# Design review: a nanobody against serine O-acetyltransferase

The target is serine O-acetyltransferase from Bacteroidales, an enzyme of cysteine biosynthesis. The sequence used here may be a single domain of it. The binding site spans strands and loops rich in charged side chains, next to a helix with aromatic residues on and around it.

Target sequence: MKAYWWYRYYKLGVKLGFTIGYNSLGYGVLIPHHGTIVVNGNARVGNFAVLHTCTCIAGKKEIGDYLYFSTGSQIVGNINLGDGITVASHSLVNHSEDSNLLLAGVPAVVKRLNYTKWPETDRVYNSRVQRVKTLFNRFYS

Starting nanobody (VHH): QVQLVESGGALVQPGGSLRLSCAASGFSIKYYRSRWYRQAPGKEREWVAGMWPDGDFTSYEDSVKGRFTISRDDARNTVYLQMNSLKPEDTAVYYCNVKDFNEYWGQGTQVTVSS

The predicted pose of the binder on its target:
């Protein structure tokens, strides 16, 4: 049974242009636009990630909650990122960073400290976040 | 009542071993990221080890890597920290933390490594 659903998941990924490990993403992921997204099966990304198109998370790594991962960017290497990381468009992150940062460039560097993109500043996104939390507490508490 | 209770802290000699337990009640620990933190006197609390819900991904702070092992028993709703080759620098209050949408902390358990 497990192999059957893995195969179905794989085939859907081929159809949609996704290569995403089945345990790699937390709850409440937002994919605003269709397109190619790659997330390594040995990566772990927290809740409420926003994954734009043409993004890649390669290799083993731990990334916290509220990742905002902008179009054309990559996170590579055996590195770790904290919560609330924002990666600007067309950027390459290749080293570990703490939380609440804006990263940009090739290779990416910290552009802003104490930077928070969402969900607290976007009303529609924050509403979705609260709904997902309510459902989790209802079914998994 | 949601609760995390640590136990197992003790006074041990350098080179000794100790296993800490963190028993959860009021929720299923297997759906949460489980972590251990520690705080030595006069220092800020620091992360020590973590485990993701599926149990396949564990991570460790560099100074404890190879000596400490985080594990989880879903049937007992309990997270463990096995600490081997203990050093005086490991002396601290150890805190259990679980996080997903909700974040819960235990009260802490004292580990003292002294001759």
């Amino acid at each position: 049974m497990k192999a059957y659903w893995w195969y179905r998941y794989y085939k859907l990924g081929v159809k949609l242009g996704f290569t995403i490990g089945y345990n790699s993403l937390g709850y409440g992921v937002l994919i605003p636009h269709h397109g190619t997204i790659v997330v390594n099966g040995n990566a772990r990304v927290g809740n409420f990630a926003v994954l734009h198109t043409c993004t890649c998370i390669a290799g083993k790594k731990e990334i916290g909650d509220y990742l905002y991962f902008s179009t054309g960017s990559q996170i590579v290497g055996n590195i770790n990122l904290g919560d609330g990381i924002t990666v600007a468009s067309h950027s390459l992150v290749n080293h570990s960073e703490d939380s609440n940062l804006l990263l940009a460039g090739v290779p990416a560097v910290v552009k802003r400290l104490n930077y928070t993109k969402w969900p607290e500043t976007d009303r529609v996104y924050n509403s979705r976040v609260q709904r997902v939390k309510t459902l989790f507490n209802r079914f998994y508490s | 009542q949601v609760q995390l209770v640590e136990s197992g802290g003790a006074l041990v000699q350098p080179g000794g071993s100790l296993r800490l337990s963190c028993a959860a009640s009021g929720f299923s620990i297997k759906y949460y990221r489980s972590r251990w933190y520690r705080q030595a006197p006069g220092k800020e609390r620091e992360w020590v080890a973590g485990m993701w819900p599926d149990g396949d991904f564990t991570s460790y702070e560099d100074s404890v890597k190879g000596r400490f092992t985080i594990s989880r028993d879903d049937a007992r709703n309990t997270v463990y920290l096995q600490m081997n080759s203990l050093k005086p620098e490991d002396t601290a209050v150890y805190y259990c933390n679980v996080k997903d949408f909700n974040e819960y902390w235990g009260q802490g358990t004292q580990v003292t490594v002294s001759s």

All structures and changes in binding described here are computed, and none has been checked by experiment. Numbering runs sequentially along each chain and follows no antibody scheme. Residues belong to the binder unless marked as the target's.

At the start, CDR2 lies against target Arg44 and Glu62, while CDR1 and CDR3 share target Phe136 and an acidic patch around target Asp65. Each step makes replacements in the incumbent, the best design so far, and is judged against it.

## The CDR2 edge and the charged contacts

Step 1 is D54S. Asp54 forms a salt bridge with target Arg44 and a hydrogen bond to target Asn23. Predicted affinity for the variant stays about the same, and the incumbent stands. Serine only grazes target Arg44, but nearby Asp56 picks up the salt bridge, which probably offsets the loss.

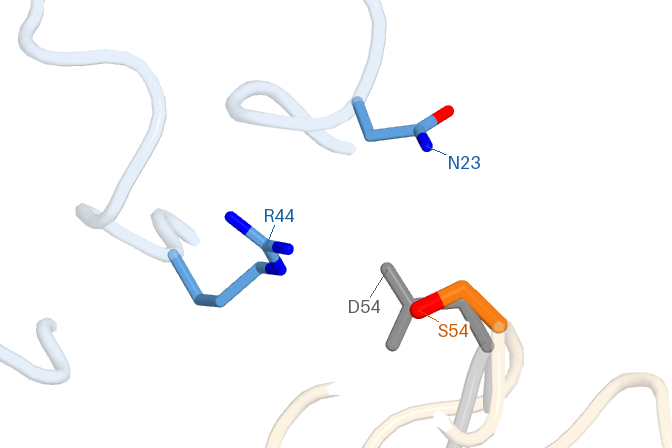
D54S is shown with the old side chain in gray, the new one in orange, and target Asn23 and Arg44 in blue. Only one of the repeated predictions is pictured each time, with dashes for its possible hydrogen bonds; the text goes by what most predictions agree on, which may be fewer bonds.

Step 2 is Y31W+R33Y+D54Y. Tyr31 rests on target Phe136 and Tyr140, Arg33 pairs with target Asp65, and Asp54 meets target Asn23 and Arg44. The computed binding verdict is strongly unfavorable, and no reliable pose emerges. Added bulk or lost charge pairing could be responsible, but the effects cannot be separated.

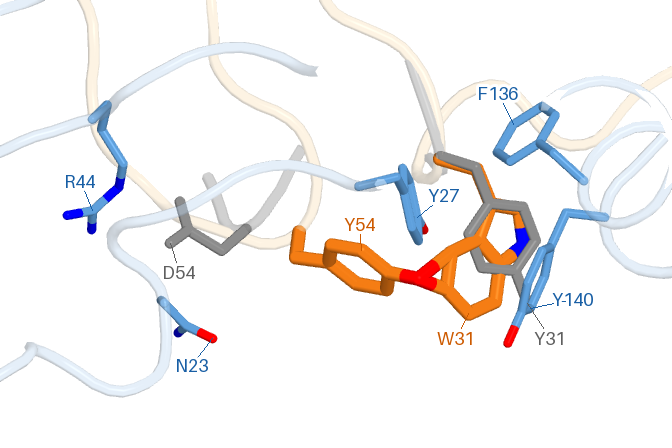
Y31W and D54Y are laid onto the incumbent's pose beside target Asn23, Tyr27, Arg44, Phe136 and Tyr140.

Step 3 is G26L+R33K+K99R. Gly26 has no lasting contact, Arg33 pairs with target Asp65, and Lys99 bridges target Asp65 and Asp83. Modelled binding gets much worse, and the nanobody cannot be placed with confidence. Charge is conserved, so the trouble may lie in the shapes of the basic side chains or the loss of glycine's backbone freedom.

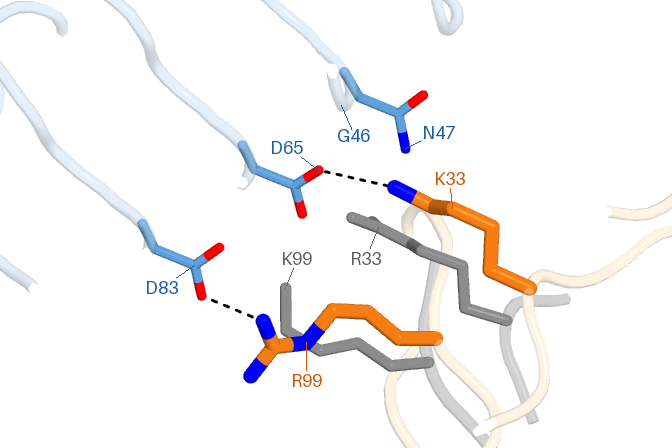
R33K and K99R are shown with target Gly46, Asn47, Asp65 and Asp83.

## The helix edge and the strand face

Step 4, N102H, replaces a CDR3 asparagine that hydrogen-bonds to target Asn137 on the helix. With it in place, the target is predicted to be engaged far less well than by the incumbent. There is no dependable pose to inspect, but histidine's larger ring may be unable to reproduce the amide's bonding geometry.

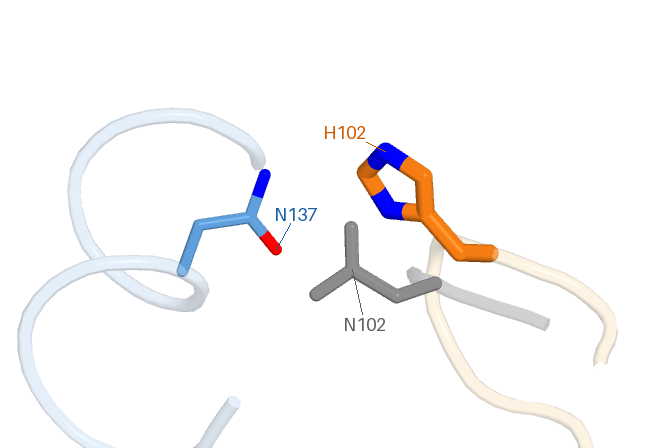
N102H is shown beside target Asn137.

Step 5 is W52F. Trp52 covers target Arg44, Val45, Gly46 and Glu62, and hydrogen-bonds to that glutamate. Predicted affinity drops sharply, leaving the pose uncertain. Phenylalanine has a smaller face and no ring NH, which suggests that aromatic character alone is insufficient here.

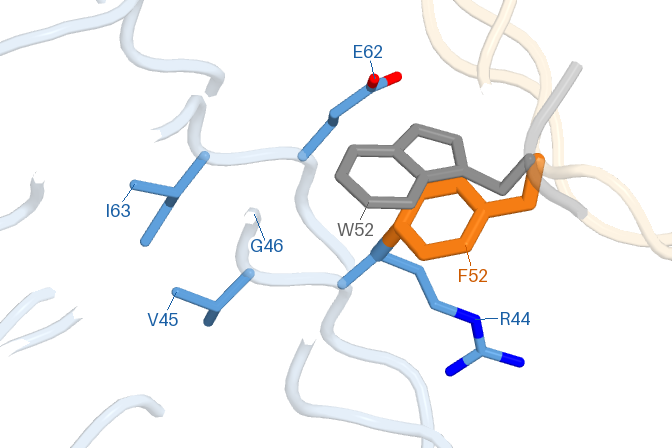
W52F is shown against target Arg44, Val45, Gly46, Glu62 and Ile63.

## The aromatic patch and the target's C-terminus

Step 6 is S28P+D100N. Ser28 brushes target Tyr140, while Asp100 hydrogen-bonds to target Asn47 and leans on target Phe136. The predicted verdict on binding is favorable, and this variant becomes the incumbent.

Pro28 sits against target Tyr140, Asn100 keeps the old contacts and adds target Tyr27, and Tyr32 gains a hydrogen bond to the backbone of target Tyr140. The salt bridges from Arg33 to target Asp65 and from Lys99 to target Asp83 disappear. A rigid proline ring and a neutral amide plausibly suit this aromatic surface, though neither can be credited alone.

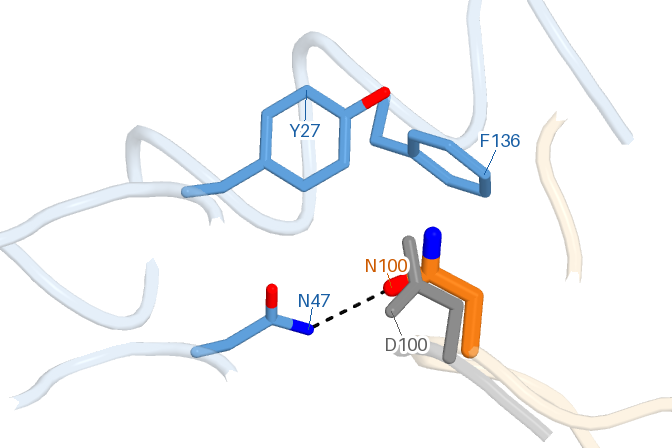
D100N is shown among target Tyr27, Asn47 and Phe136.

Step 7 is Y32R+N100D. Tyr32 touches target Phe136 and the backbone of target Tyr140, and Asn100 meets target Tyr27, Asn47 and Phe136. Computed binding stays roughly where it was, so the incumbent remains. Arg32 reproduces the tyrosine's contacts, while Asp100 keeps only target Phe136. The salt bridges lost in step 6 return, but Phe101 loses target Val132 and Asn102 loses target Asn137. These gains and losses may cancel.

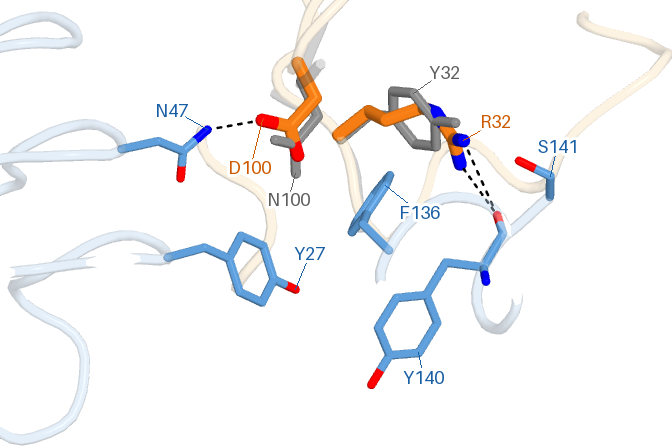
Y32R+N100D is shown with target Tyr27, Asn47, Phe136, Tyr140 and Ser141.

Step 8 makes Y32R alone, replacing the same tyrosine at target Phe136 and Tyr140. The target is expected to be held far more weakly than by the incumbent, and no trustworthy pose results. Comparison with step 7 indicates that, in this background, tolerance of Arg32 depends on position 100. The contacts do not show why.

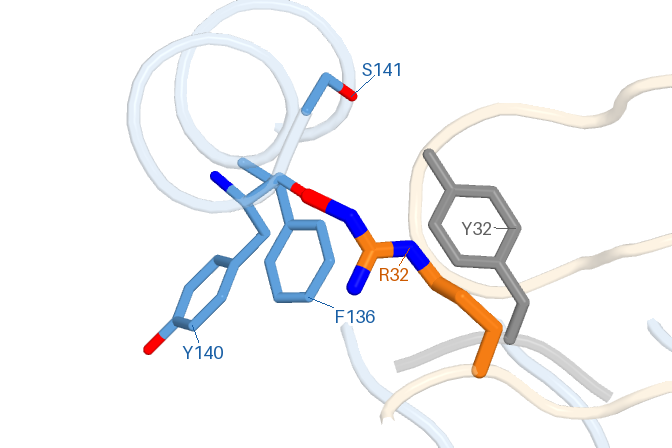
Y32R is shown near target Phe136, Tyr140 and Ser141.

Step 9 is F27G+Y104G. Phe27 lies against target Ser141, which Tyr104 only skims. Predicted affinity falls steeply, with no settled pose. Such modest contacts hardly account for this, so replacing large rings with glycine may instead undermine the binder's own loops.

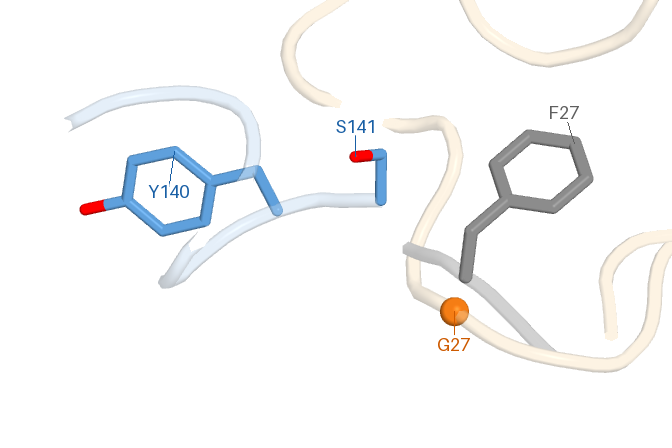
F27G is laid onto the incumbent's pose near target Tyr140 and Ser141.

## CDR2 and the rim of the aromatic patch

Step 10, P53K, replaces a CDR2 proline that makes no consistent contact with the target. The modelled binding verdict is unfavorable. Lys53 reaches target Tyr27, but neighboring Trp52 loses its hydrogen bond to target Glu62. In this pose, the new contact may not repay the loss of proline's restraint on the loop.

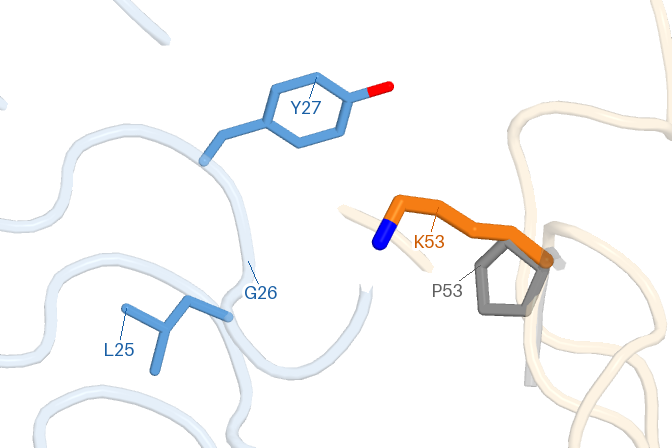
P53K is shown beside target Leu25, Gly26 and Tyr27.

Step 11 is Y31F+S59G+N102H. Tyr31 rests on target Phe136 and Tyr140, Ser59 hydrogen-bonds to target Glu62, and Asn102 now bonds to target Asn137 and Ser141. Predicted binding gets far worse, and the placement is unresolved. N102H could be enough to explain this, given step 4, but the other replacements may contribute.

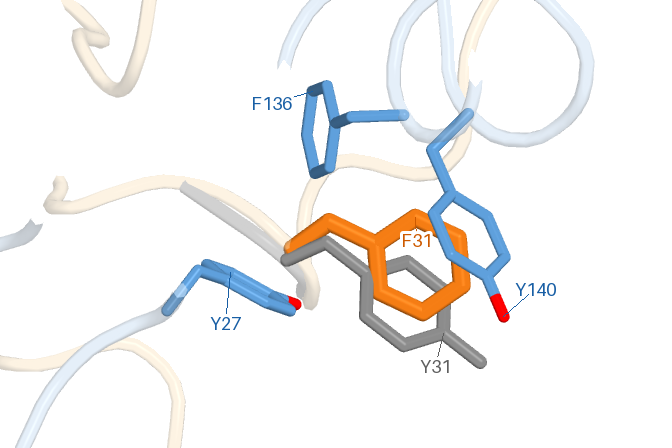
Y31F is laid onto the incumbent's pose with target Tyr27, Phe136 and Tyr140.

Step 12 is P28T+K30R+N100D. Pro28 sits on target Tyr140, Lys30 has no regular partner, and Asn100 meets target Tyr27, Asn47 and Phe136. With these replacements, the target is predicted to be engaged less well than by the incumbent.

Neither Thr28 nor Arg30 holds a contact, Asp100 keeps only the bond to target Asn47, and Tyr32 loses its bond to the backbone of target Tyr140. The salt bridges lost in step 6 return again, but apparently do not make up for thinner contact with the aromatic patch.

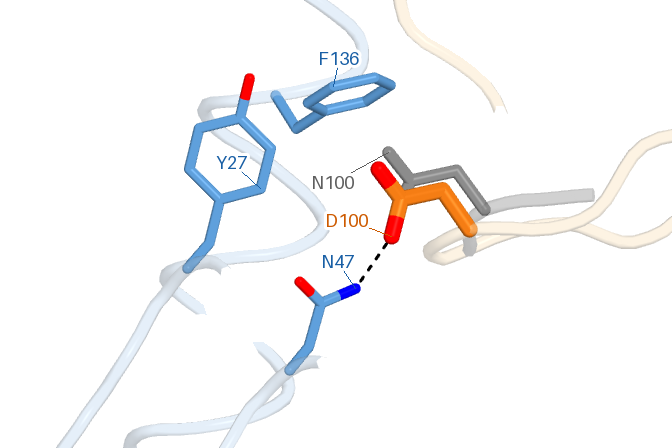
N100D is shown among target Tyr27, Asn47 and Phe136.

## The acidic patch and the surrounding loops

Step 13, K99A, shortens the CDR3 side chain that pairs with target Asp65. Predicted affinity goes up, and the variant becomes the incumbent.

The pose shifts. Ala99 makes only glancing contact with target Asp83, while Arg33 settles against target Gly64 and bridges target Asp65 and Asp83. Tyr31 leaves target Phe136, and the hydrogen bonds from Tyr32 to target Tyr140 and from Trp52 to target Glu62 are lost. Lys99 and Arg33 may compete for one acidic patch, so that a small residue at 99 lets the arginine fit better.

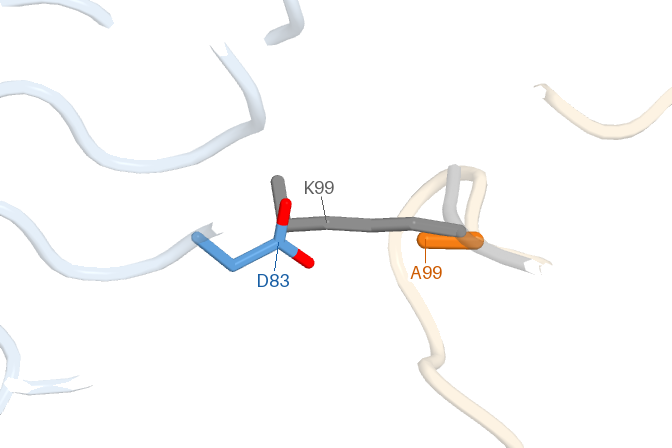
K99A is shown near target Asp83, with the old binder laid onto the new pose.

Step 14 is Y32R+R33D+E103D. Tyr32 leans on target Phe136, and Arg33 meets target Gly64, Asp65 and Asp83. Glu103 hydrogen-bonds to target Ser99 and lies near the like charge of target Asp83. The computed verdict on binding is heavily unfavorable, with no credible pose. Repulsion between Asp33 and the acidic patch is a likely contributor, though it is not tested alone.

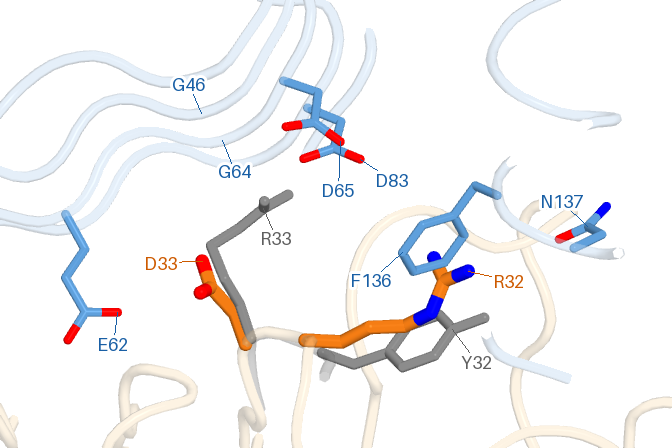
R33D and Y32R are laid onto the incumbent's pose with target Gly46, Glu62, Gly64, Asp65, Asp83, Phe136 and Asn137.

Step 15 is Y32R+S59N, changing the tyrosine on target Phe136 and the serine bonded to target Glu62. Modelled binding gets much worse, and the complex has no reliable arrangement. Asparagine may be too large for the serine's place, or Arg32 may be poorly accommodated, as in step 8.

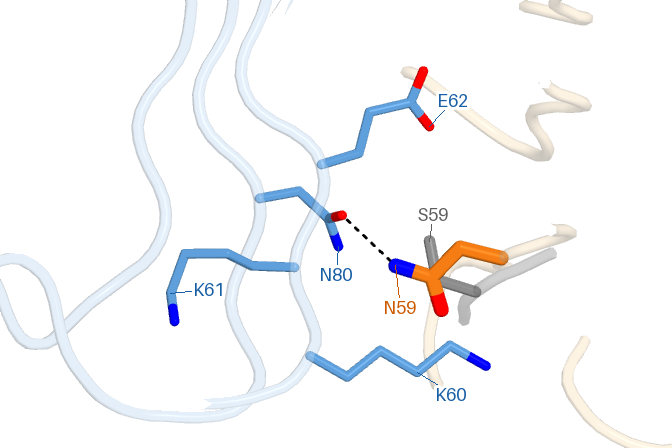
S59N is shown with target Lys60, Lys61, Glu62 and Asn80.

Step 16 is I29V+Y32R+P53K. Of the old residues, only Tyr32 has a steady partner, target Phe136. With these replacements, the target is predicted to be engaged better than by the incumbent, and all three are carried forward.

Val29 still makes no lasting contact. Arg32 lies on target Phe136 and bonds to the backbone of target Tyr140, and Lys53 hydrogen-bonds to target Asn47. Arg35 now pairs with target Glu62 and touches target Asn80. That glutamate also gains a bond from the Met51 backbone and loses the one from Ser59, while Arg33 leaves target Gly64 and Asp65.

Y32R and P53K each lower predicted binding when made alone in the Lys99 background. Their acceptance here may depend on the shifted pose, on Val29 or on each other.

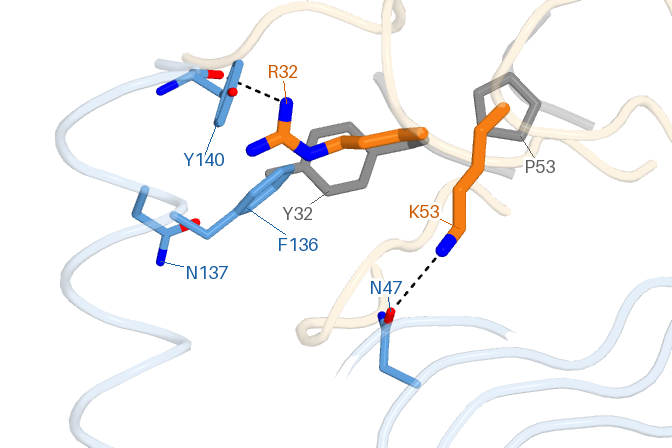
Y32R and P53K are shown with target Asn47, Phe136, Asn137 and Tyr140.

## The pocket beside the helix

Step 17 is F101T+Y104F. Phe101 nestles among target Tyr27, Asn47, Phe48, Val132, Lys133 and Phe136, and its backbone bonds to target Asp65 and Tyr66. Tyr104 has no persistent contact. Predicted affinity goes down sharply, and the incumbent stands.

Thr101 keeps the backbone bonds but no longer reaches target Tyr27, Val132 or Phe136. Arg32 also loses target Phe136, and Glu103 loses target Ser99. Phe104 finds no steady partner, so an underfilled pocket at 101 is the likelier cause, although the replacements are not tested separately.

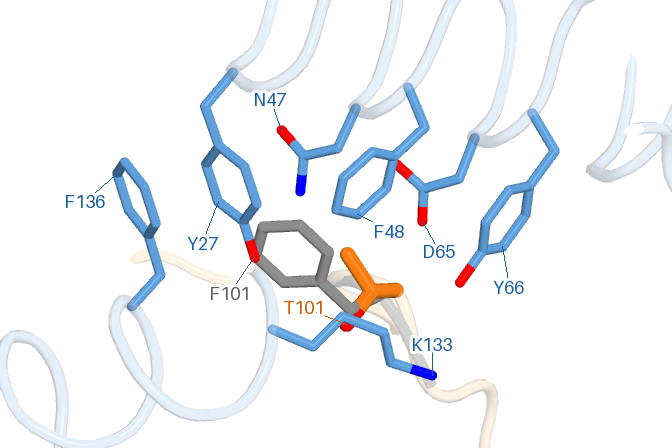
F101T is shown with target Tyr27, Asn47, Phe48, Asp65, Tyr66, Lys133 and Phe136.

## The whole interface

The best design comes from step 16. It carries S28P+I29V+Y32R+P53K+K99A+D100N and is predicted to bind far better than the starting nanobody, with a confidently modelled interface.

Final sequence: QVQLVESGGALVQPGGSLRLSCAASGFPVKYRRSRWYRQAPGKEREWVAGMWKDGDFTSYEDSVKGRFTISRDDARNTVYLQMNSLKPEDTAVYYCNVANFNEYWGQGTQVTVSS

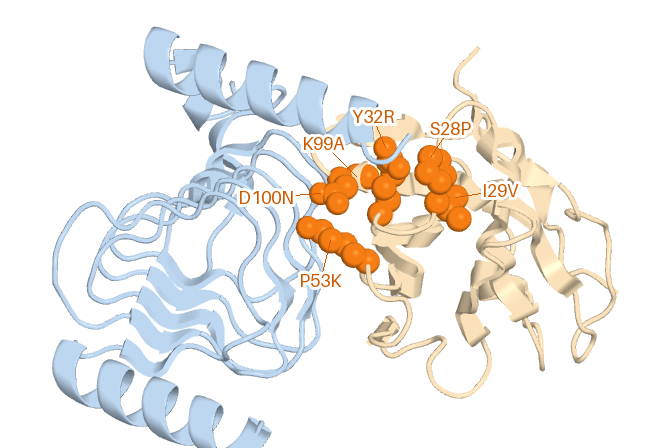
The final complex is shown with the target in pale blue, the binder in pale orange, and side chains that differ from the start as orange spheres.

The predictions favor large aromatic side chains at two positions: Phe101 in the pocket beside the helix, and Trp52 across target Arg44, Val45, Gly46 and Glu62. Phe57 extends the cover of that strand face. The framework also takes part, with Trp47 on target Ile79 and Asn80 and Arg45 paired with target Asp98, but no step tests positions 45, 47 or 57.

At the aromatic patch, the favored combination is Pro28 against target Tyr140 and a neutral Asn100 between target Asn47 and Phe136, with Tyr31 retained. At the acidic patch, it is Arg33 facing target Asp83, with a small alanine at 99. Position 54 accepts serine as well as aspartate in the starting design. Arg32 and Lys53 accompany a predicted gain only as a set with Val29 in the Ala99 background, and are best transferred that way.

The predictions argue against shrinking Trp52 or placing histidine at 102. On the weaker evidence of combined replacements, they also disfavor a small residue at 101, an acid at 33, and glycines in place of Phe27 and Tyr104. They favor keeping the aromatic surfaces well covered over preserving every salt bridge.